# Tuning a minibinder against an MPN domain-containing protein

The target is an MPN domain-containing protein from Bacillota.

Target sequence: MLWWRRNRREGRPLAAPQRRILIPENIYRRMINHCYEERPLEACGLLVGAAGQVMAGYATDNQARSPVLYRVDDYQLLAAAEEAERRGREITAIYHSHVSSDPVPSQTDIRQATWPEAYYIIISLKGRRPRARAWRIVDGQVSEHRIVIARHYDGEWYDLRRAVQSAGG

Starting minibinder: DLERMRRWLEAAEARLPRMEPVLAVLRAIQRGIVRLERRGGLSPEVKHAIVQFRLASYQHRKNYRALQRRYRAVRRRYDAERRAANQ

Predicted starting complex, target first:
């Protein structure tokens, strides 16, 4: 009678090997710089890669244009996703900044997380130094994962923000 | 441990074939969208709906590939541990 519940409890998703996201130092620095450039607004963007290794980063517009909320521009998100797929890559992480709070997902962040296979990287600009933490958010359940900064390879950086692209006018 | 892997593998083996017809339908819809885009004249509302469809389609493809990769990894581990337990 309780076969489904017993099997679900005993058949919990298998513990994956300890997860970590490997980010090349040049991408990490660009991501942090982008976050500072957007103050006092939240920044957001995308990290793209394969097999747990980040290979490219994309600065995107925050469609919320808010110091306390973020929303990646849908057209920019789609462009990055389709380019990643053409190269045999995937969106590995979605990042955003917290200007005045710790690098922990808010209830809004948790409720709006719809990419369970991606890391959510939150960069806090509170205090004197930036602090980045990586999270997975699956069906409202939050788990922290390790960021590893790689120095043995570089990634590509793309700035999709419209203000930067239209500044020449 | 072996039993948990076996049950997970059985669930994945049931789920993967059910996801494949959805991928085929999404591909057919995408082909139709490409034809519409080539004609031109799409309203901003229709263009936004196309973006939302393509994002959802991407997520479904990503989820399918992720499940396939995990299935293969768990299958390899299960087979190795099963052999070790039988020795």

All structures and changes in binding described here are computed predictions, and none has been confirmed by measurement.

## Round 1: Tyr58→Ala and Asn63→Lys

With these helix 2 substitutions, the complex is predicted to bind far less tightly than the baseline, the starting design, which is kept.

Binder Tyr58 lies against the target's Ala81, Glu85 and Trp115 and hydrogen-bonds to the backbone of Ile91. Alanine only grazes Glu85. Position 63 stays peripheral, brushing target Pro116 instead of Glu117. Losing the ring may matter, but the added lysine could also be responsible.

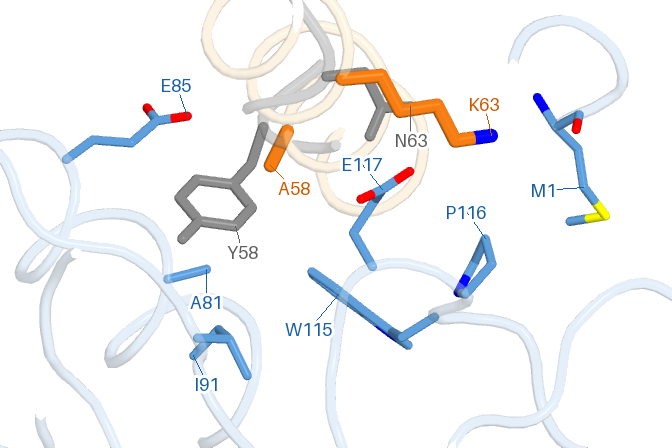
Tyr58→Ala and Asn63→Lys near target Ala81, Glu85, Trp115 and Pro116, with old side chains gray, new ones orange and target residues blue. Each close-up shows one of several predicted models, with close polar atoms joined by dashes; the description keeps to bonds found in a majority of the models.

## Round 2: Arg7→Phe and Arg54→Gln

This variant has lower predicted affinity than the baseline and is dropped.

Neither residue at binder position 7, in helix 1, touches the target steadily. In helix 2, Gln54 rests on target Leu78 as arginine does. The binder shifts, however, and its Arg4 meets target Leu14. Removing positive charge beside an acidic target helix may be unfavorable, although no lost contact demonstrates this.

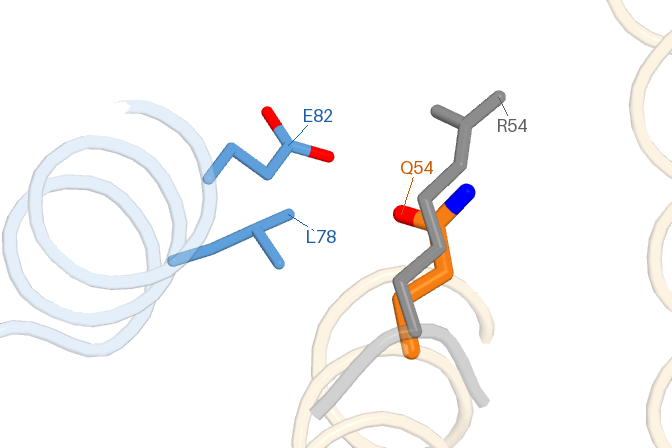
Arg54→Gln beside target Leu78 and Glu82.

## Round 3: Tyr58→Phe and Arg61→Trp

In this helix 2 variant, the modelled interaction is greatly weakened, so the baseline stands.

No reliable bound arrangement emerges. Phenylalanine lacks the hydroxyl that lets Tyr58 bond to the backbone of target Ile91, while tryptophan cannot reproduce Arg61's salt bridge to target Glu85. Either loss, or the bulk of tryptophan, could contribute.

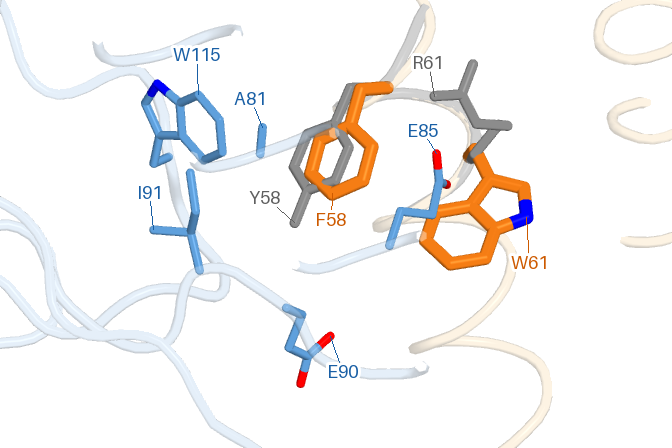
Tyr58→Phe and Arg61→Trp laid onto the baseline's pose, near target Glu85, Ile91 and Trp115.

## Round 4: Arg15→Glu and Gln52→Leu

With this pair, predicted binding improves, and the variant becomes the baseline.

In helix 1, Arg15 has no lasting partner, whereas Glu15 lies against target Trp3 and forms a salt bridge with target Arg6. An acid plausibly suits the target's arginine-rich N-terminal stretch. In helix 2, Leu52 replaces a hydrogen bond to target Asp74 with simple packing.

Binder Trp8 and His48 also gain contacts with target Trp3 and Tyr75, respectively. Less favorably, binder Arg18 approaches the like-charged target Arg6, and binder Lys62 packs less against target Glu90. The gain cannot be assigned to either substitution alone.

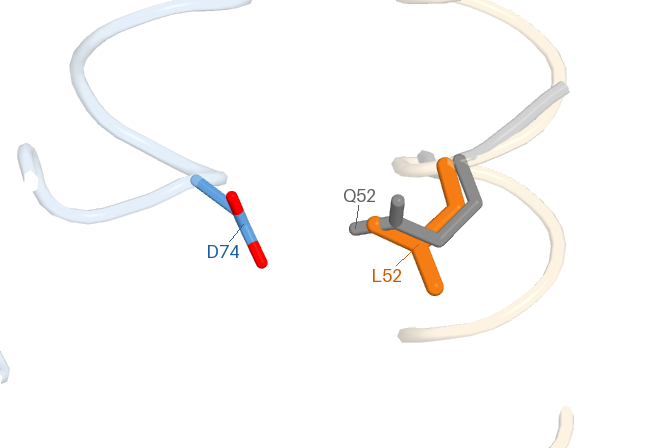
Gln52→Leu beside target Asp74.

## Round 5: Leu55→Ile, Tyr58→Ile and Lys62→Gln

The complex carrying these helix 2 substitutions is predicted to bind more tightly than the baseline, and all three are carried forward.

Ile55 covers the same target residues as leucine: Asp74, Leu77 and Leu78. Ile58 gives up tyrosine's contacts with target Ile91 and Trp115 and sits along the target helix at Ala81, Glu82 and Glu85. Gln62 trades lysine's salt bridge with target Glu90 for packing, while still touching Trp115 and bonding to the Ile91 backbone.

Binder Arg61 also settles against target Glu85, and binder Asn63 leaves target Trp4. The smaller side chains may fit better together, offsetting the lost polar contacts.

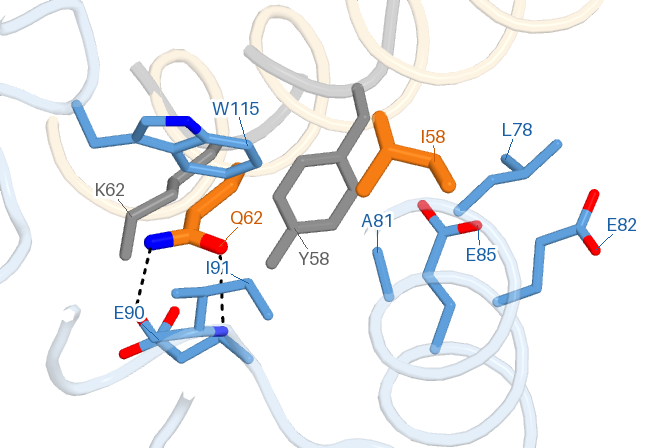
Tyr58→Ile and Lys62→Gln among target Ala81, Glu82, Glu85, Glu90, Ile91 and Trp115.

## Round 6: Ile58→Ala and Asn63→Val

Predicted affinity for this helix 2 variant is similar to that of the baseline, which is retained.

Ala58 only skims target Ala81 and Trp115, but Val63 makes nonpolar contact with target Trp4 and Pro116. Binder Arg54 gains a salt bridge to target Glu82, and binder Trp8 and Arg65 add packing. These gains may compensate for the smaller side chain. Alanine at 58 is tolerated here, so round 1 does not establish a general need for bulk.

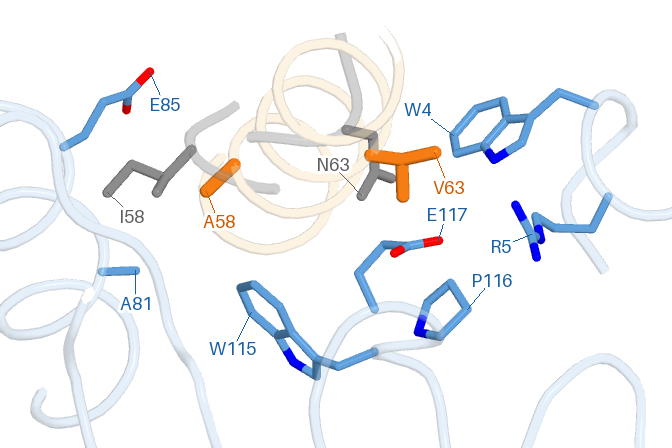
Ile58→Ala and Asn63→Val near target Trp4, Ala81, Trp115 and Pro116.

## Round 7: Arg7→Thr and Ala11→Tyr

In this helix 1 variant, the computed interaction is roughly preserved, and the baseline is unchanged.

Thr7 gives up the salt bridge that Arg7 now makes with target Glu10. Tyr11, despite its size, only brushes target Asn7 and Gly11, much as alanine brushes Arg6 and Asn7. The salt bridge appears dispensable, and the ring finds no snug site.

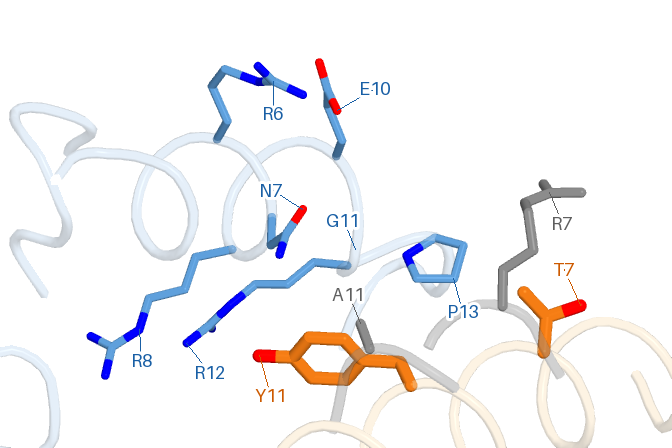
Ala11→Tyr and Arg7→Thr beside target Arg6, Asn7, Glu10 and Gly11.

## Round 8: Arg4→Lys and Arg70→Met

With these substitutions, predicted binding holds about level, and neither is adopted.

In helix 1, Arg4 touches target Arg12 at the price of bringing like charges together. Lys4 loses both the contact and the repulsion, which may cancel out. In helix 2, position 70 swaps a glancing contact with target Trp3 for equally faint ones with Arg19 and Glu117.

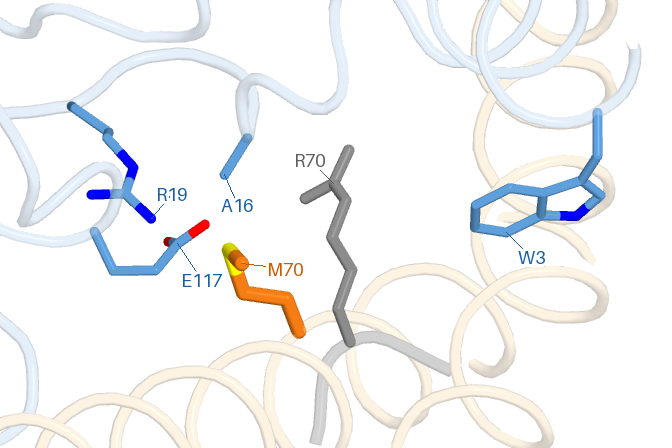
Arg70→Met near target Trp3, Arg19 and Glu117.

## Round 9: Arg54→Glu, Ile58→Glu and Gln62→Ala

This helix 2 variant is expected to bind far less tightly than the baseline and is discarded.

It cannot be placed on the target with confidence. In the baseline, Arg54 covers target Leu78, and Ile58 lies against target Ala81, Glu82 and Glu85. Glutamates here would face an already acidic surface, making repulsion a likely factor. Alanine also cannot supply Gln62's side-chain bond to the backbone of target Ile91.

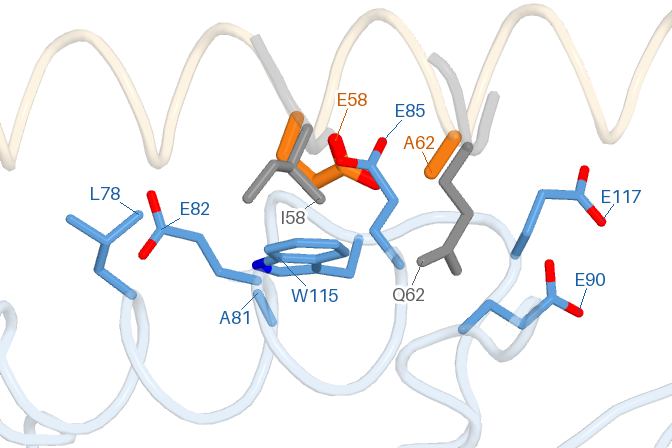
Ile58→Glu and Gln62→Ala laid onto the baseline's pose, near target Glu82, Glu85, Glu90 and Trp115.

## Round 10: Gln62→Glu and Arg65→Glu

Predicted affinity is far lower for this helix 2 pair, so the baseline remains.

Again, no dependable complex emerges. Glu62 would put negative charge where glutamine touches target Glu90, and Glu65 would turn a salt bridge with target Glu85 into a repulsion. The charge reversal is the more drastic change, but this round cannot separate the two.

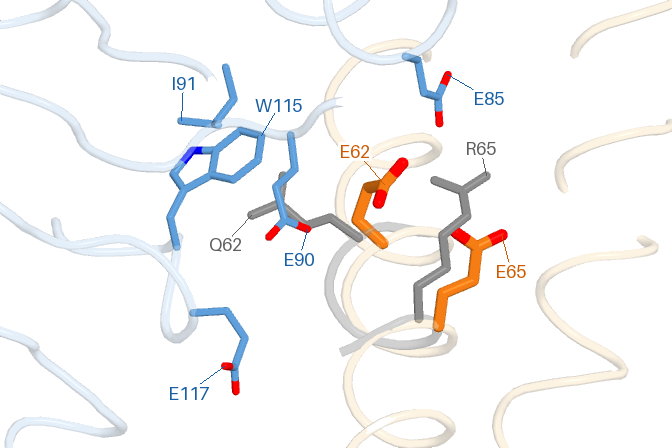
Gln62→Glu and Arg65→Glu laid onto the baseline's pose, near target Glu85, Glu90 and Ile91.

## Round 11: Arg7→Met and Gln62→Glu

Here the modelled interaction is essentially preserved, and the baseline is kept.

Met7 in helix 1 loses the salt bridge to target Glu10. Glu62 in helix 2 leaves target Trp115 but keeps the Ile91 backbone bond and stays against Glu90 despite their matching charges. Its tolerance here suggests that round 10 suffers from Arg65→Glu, alone or combined with the second acid.

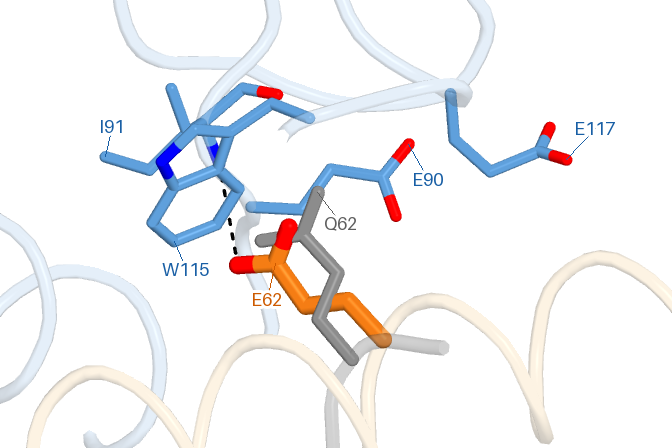
Gln62→Glu beside target Glu90, Ile91 and Trp115.

## Round 12: Pro17→Ala and Pro21→Glu

With this helix 1 pair, computed binding improves, giving a new baseline.

Neither position has a steady target contact before or after, and binder Arg61 actually loses some packing against target Glu85, so the contacts do not explain the gain. Proline lacks the backbone NH needed for helical hydrogen bonding, and replacing it may steady the binder's fold.

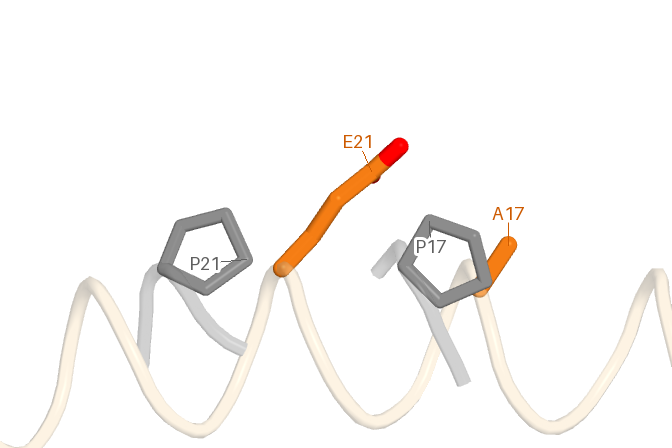
Pro17→Ala and Pro21→Glu, with no target residue close enough to be drawn.

## Round 13: Ile55→Met and Gln62→Arg

The complex with these helix 2 substitutions is predicted to bind much less tightly than the baseline, which stays.

Met55 keeps isoleucine's partners. Arg62 leaves target Trp115 but forms a salt bridge with Glu90 and bonds to the backbones of Ile91 and Glu117. Meanwhile the binder shifts: its Trp8, Leu52 and Gln59 lose their respective contacts with target Leu14, Asp74 and Thr114. The longer side chains may win local interactions at the expense of the overall fit.

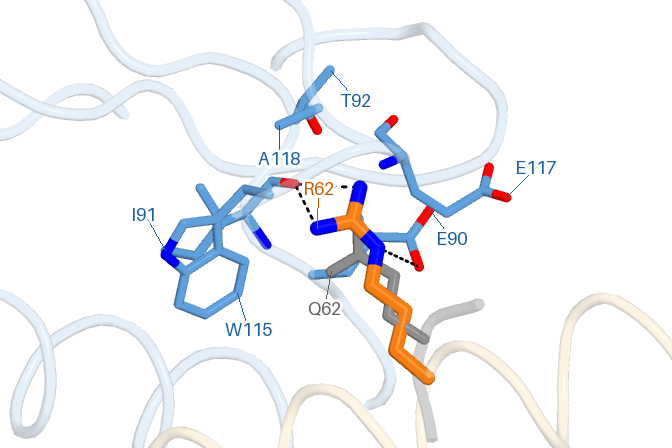
Gln62→Arg near target Glu90, Ile91, Trp115 and Glu117.

## Round 14: Leu52→Phe, Arg65→Lys and Arg69→Ile

This helix 2 variant has lower predicted affinity than the baseline and is set aside.

Phe52 rests on target Asp74 just as leucine does. Lys65 loses the salt bridge to target Glu85 and merely grazes Gly88, while Ile69 loses the one to Glu90. Binder Trp8 also leaves target Leu14. The missing charge pairs are a plausible cause.

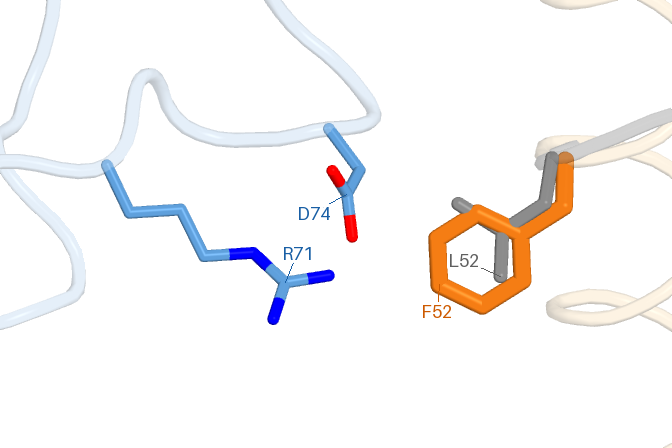
Leu52→Phe beside target Arg71 and Asp74.

## Round 15: Gln59→Val and Arg70→Met

In this helix 2 variant, the interaction is predicted to be largely preserved, leaving the baseline in place.

Val59 still touches target Trp115 but cannot make glutamine's hydrogen bonds to Thr114. Met70 exchanges Arg70's current salt bridge with target Glu117 for packing on Trp4 and Arg5. Binder Glu15 and Leu67 also reach target Trp4, and binder Ile58 reaches target Trp115. Added packing seems to balance the polar losses.

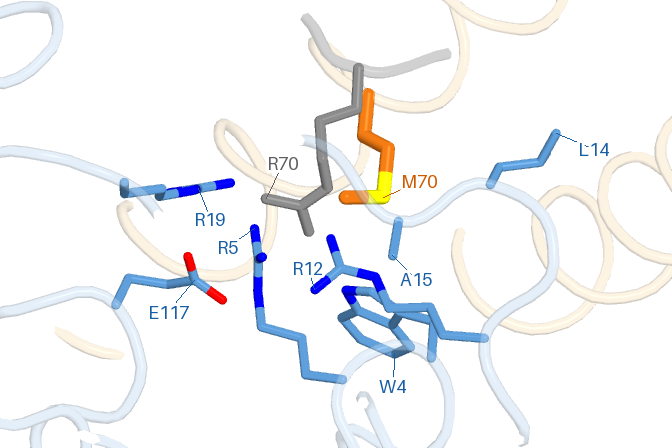
Arg70→Met near target Trp4, Arg5 and Glu117.

## Round 16: Trp8→Phe, Val22→Thr and Ile58→Tyr

With these substitutions, expected binding holds roughly steady, and none is carried forward.

In helix 1, Phe8 keeps contact with target Leu14 and adds Trp3, while position 22 still has no steady partner. In helix 2, Tyr58 leaves target Glu82 but regains Trp115 and the Ile91 backbone bond. Binder Gln62 loses target Trp115, and binder Arg18 nears the like-charged target Arg6. Tyrosine and isoleucine appear to be alternative ways to fill this site.

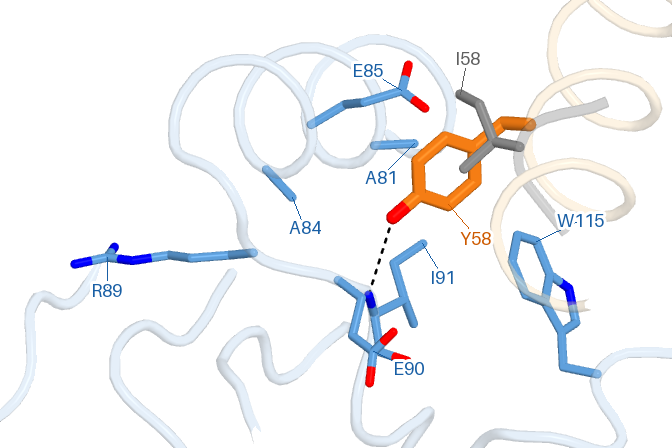
Ile58→Tyr among target Ala81, Glu85, Ile91 and Trp115.

## Round 17: His48→Lys, Arg65→Lys and Ala66→Thr

This helix 2 variant is predicted to bind less tightly than the baseline and is not kept.

His48 hydrogen-bonds to target Asp74 and lies against Tyr75, whereas Lys48 forms a salt bridge with Asp74 and leaves Tyr75. Thr66 touches target Glu117 as alanine does, and binder Gln59 loses a bond to target Thr114. Lys65 again misses target Glu85, hinting that arginine's reach and broad charged tip matter here.

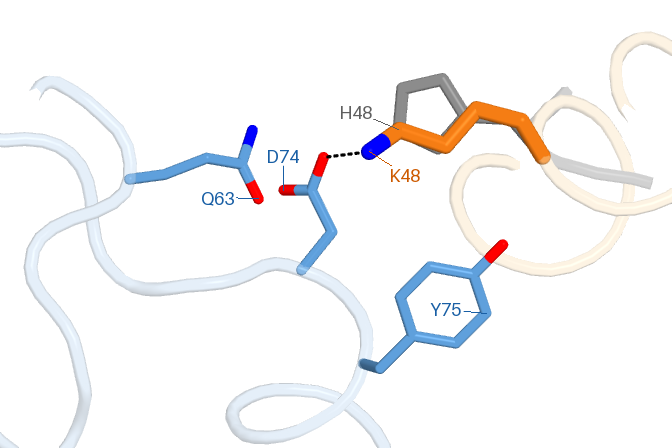
His48→Lys beside target Asp74 and Tyr75.

## The final design

The best design is the baseline from round 12, carrying Arg15→Glu, Pro17→Ala, Pro21→Glu, Gln52→Leu, Leu55→Ile, Tyr58→Ile and Lys62→Gln. It is predicted to bind far better than the starting design, with a confidently modelled interface.

Final sequence: DLERMRRWLEAAEAELARMEEVLAVLRAIQRGIVRLERRGGLSPEVKHAIVLFRIASIQHRQNYRALQRRYRAVRRRYDAERRAANQ

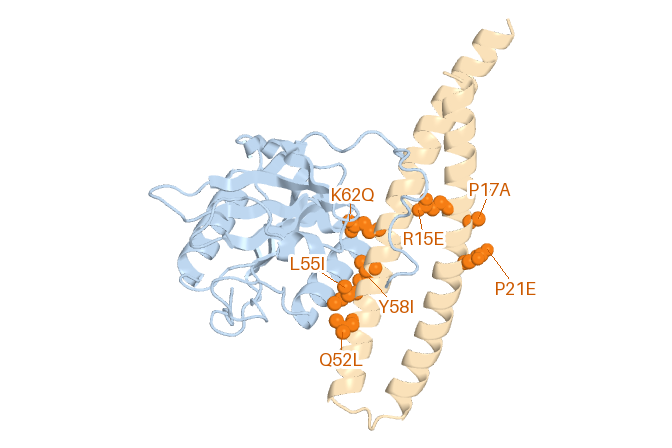
The final complex, with the target pale blue, the binder pale orange and the side chains that differ from the start as orange spheres.

## What the predictions favor for this target

Binder helix 2 carries most of the interface. The predictions favor nonpolar side chains at Val51, Leu52, Ile55 and Ile58, along the target helix from Asp74 to Glu85, with His48 meeting Asp74 and Tyr75 at one end. Tyrosine also suits position 58. At binder position 62, glutamine bonds to the backbone of target Ile91 and packs against Trp115. Binder Gln59 bonds to target Thr114, though valine is tolerated alongside new packing.

Arginines are favored around this core: binder Arg54 over target Leu78, Arg61 and Arg65 paired with target Glu85, and Arg69 with target Glu90. Every variant replacing one of them has weaker predicted binding, although each also carries other substitutions. Helix 1 is more permissive, with an aromatic residue at 8 against target Leu14, and the preferred design has glutamate at 15 and no prolines at 17 and 21.

The predictions argue against clustering acids opposite the target's glutamates, treating lysine as equivalent to arginine at 65, and lengthening 55 and 62 together, which gains a salt bridge but displaces the binder.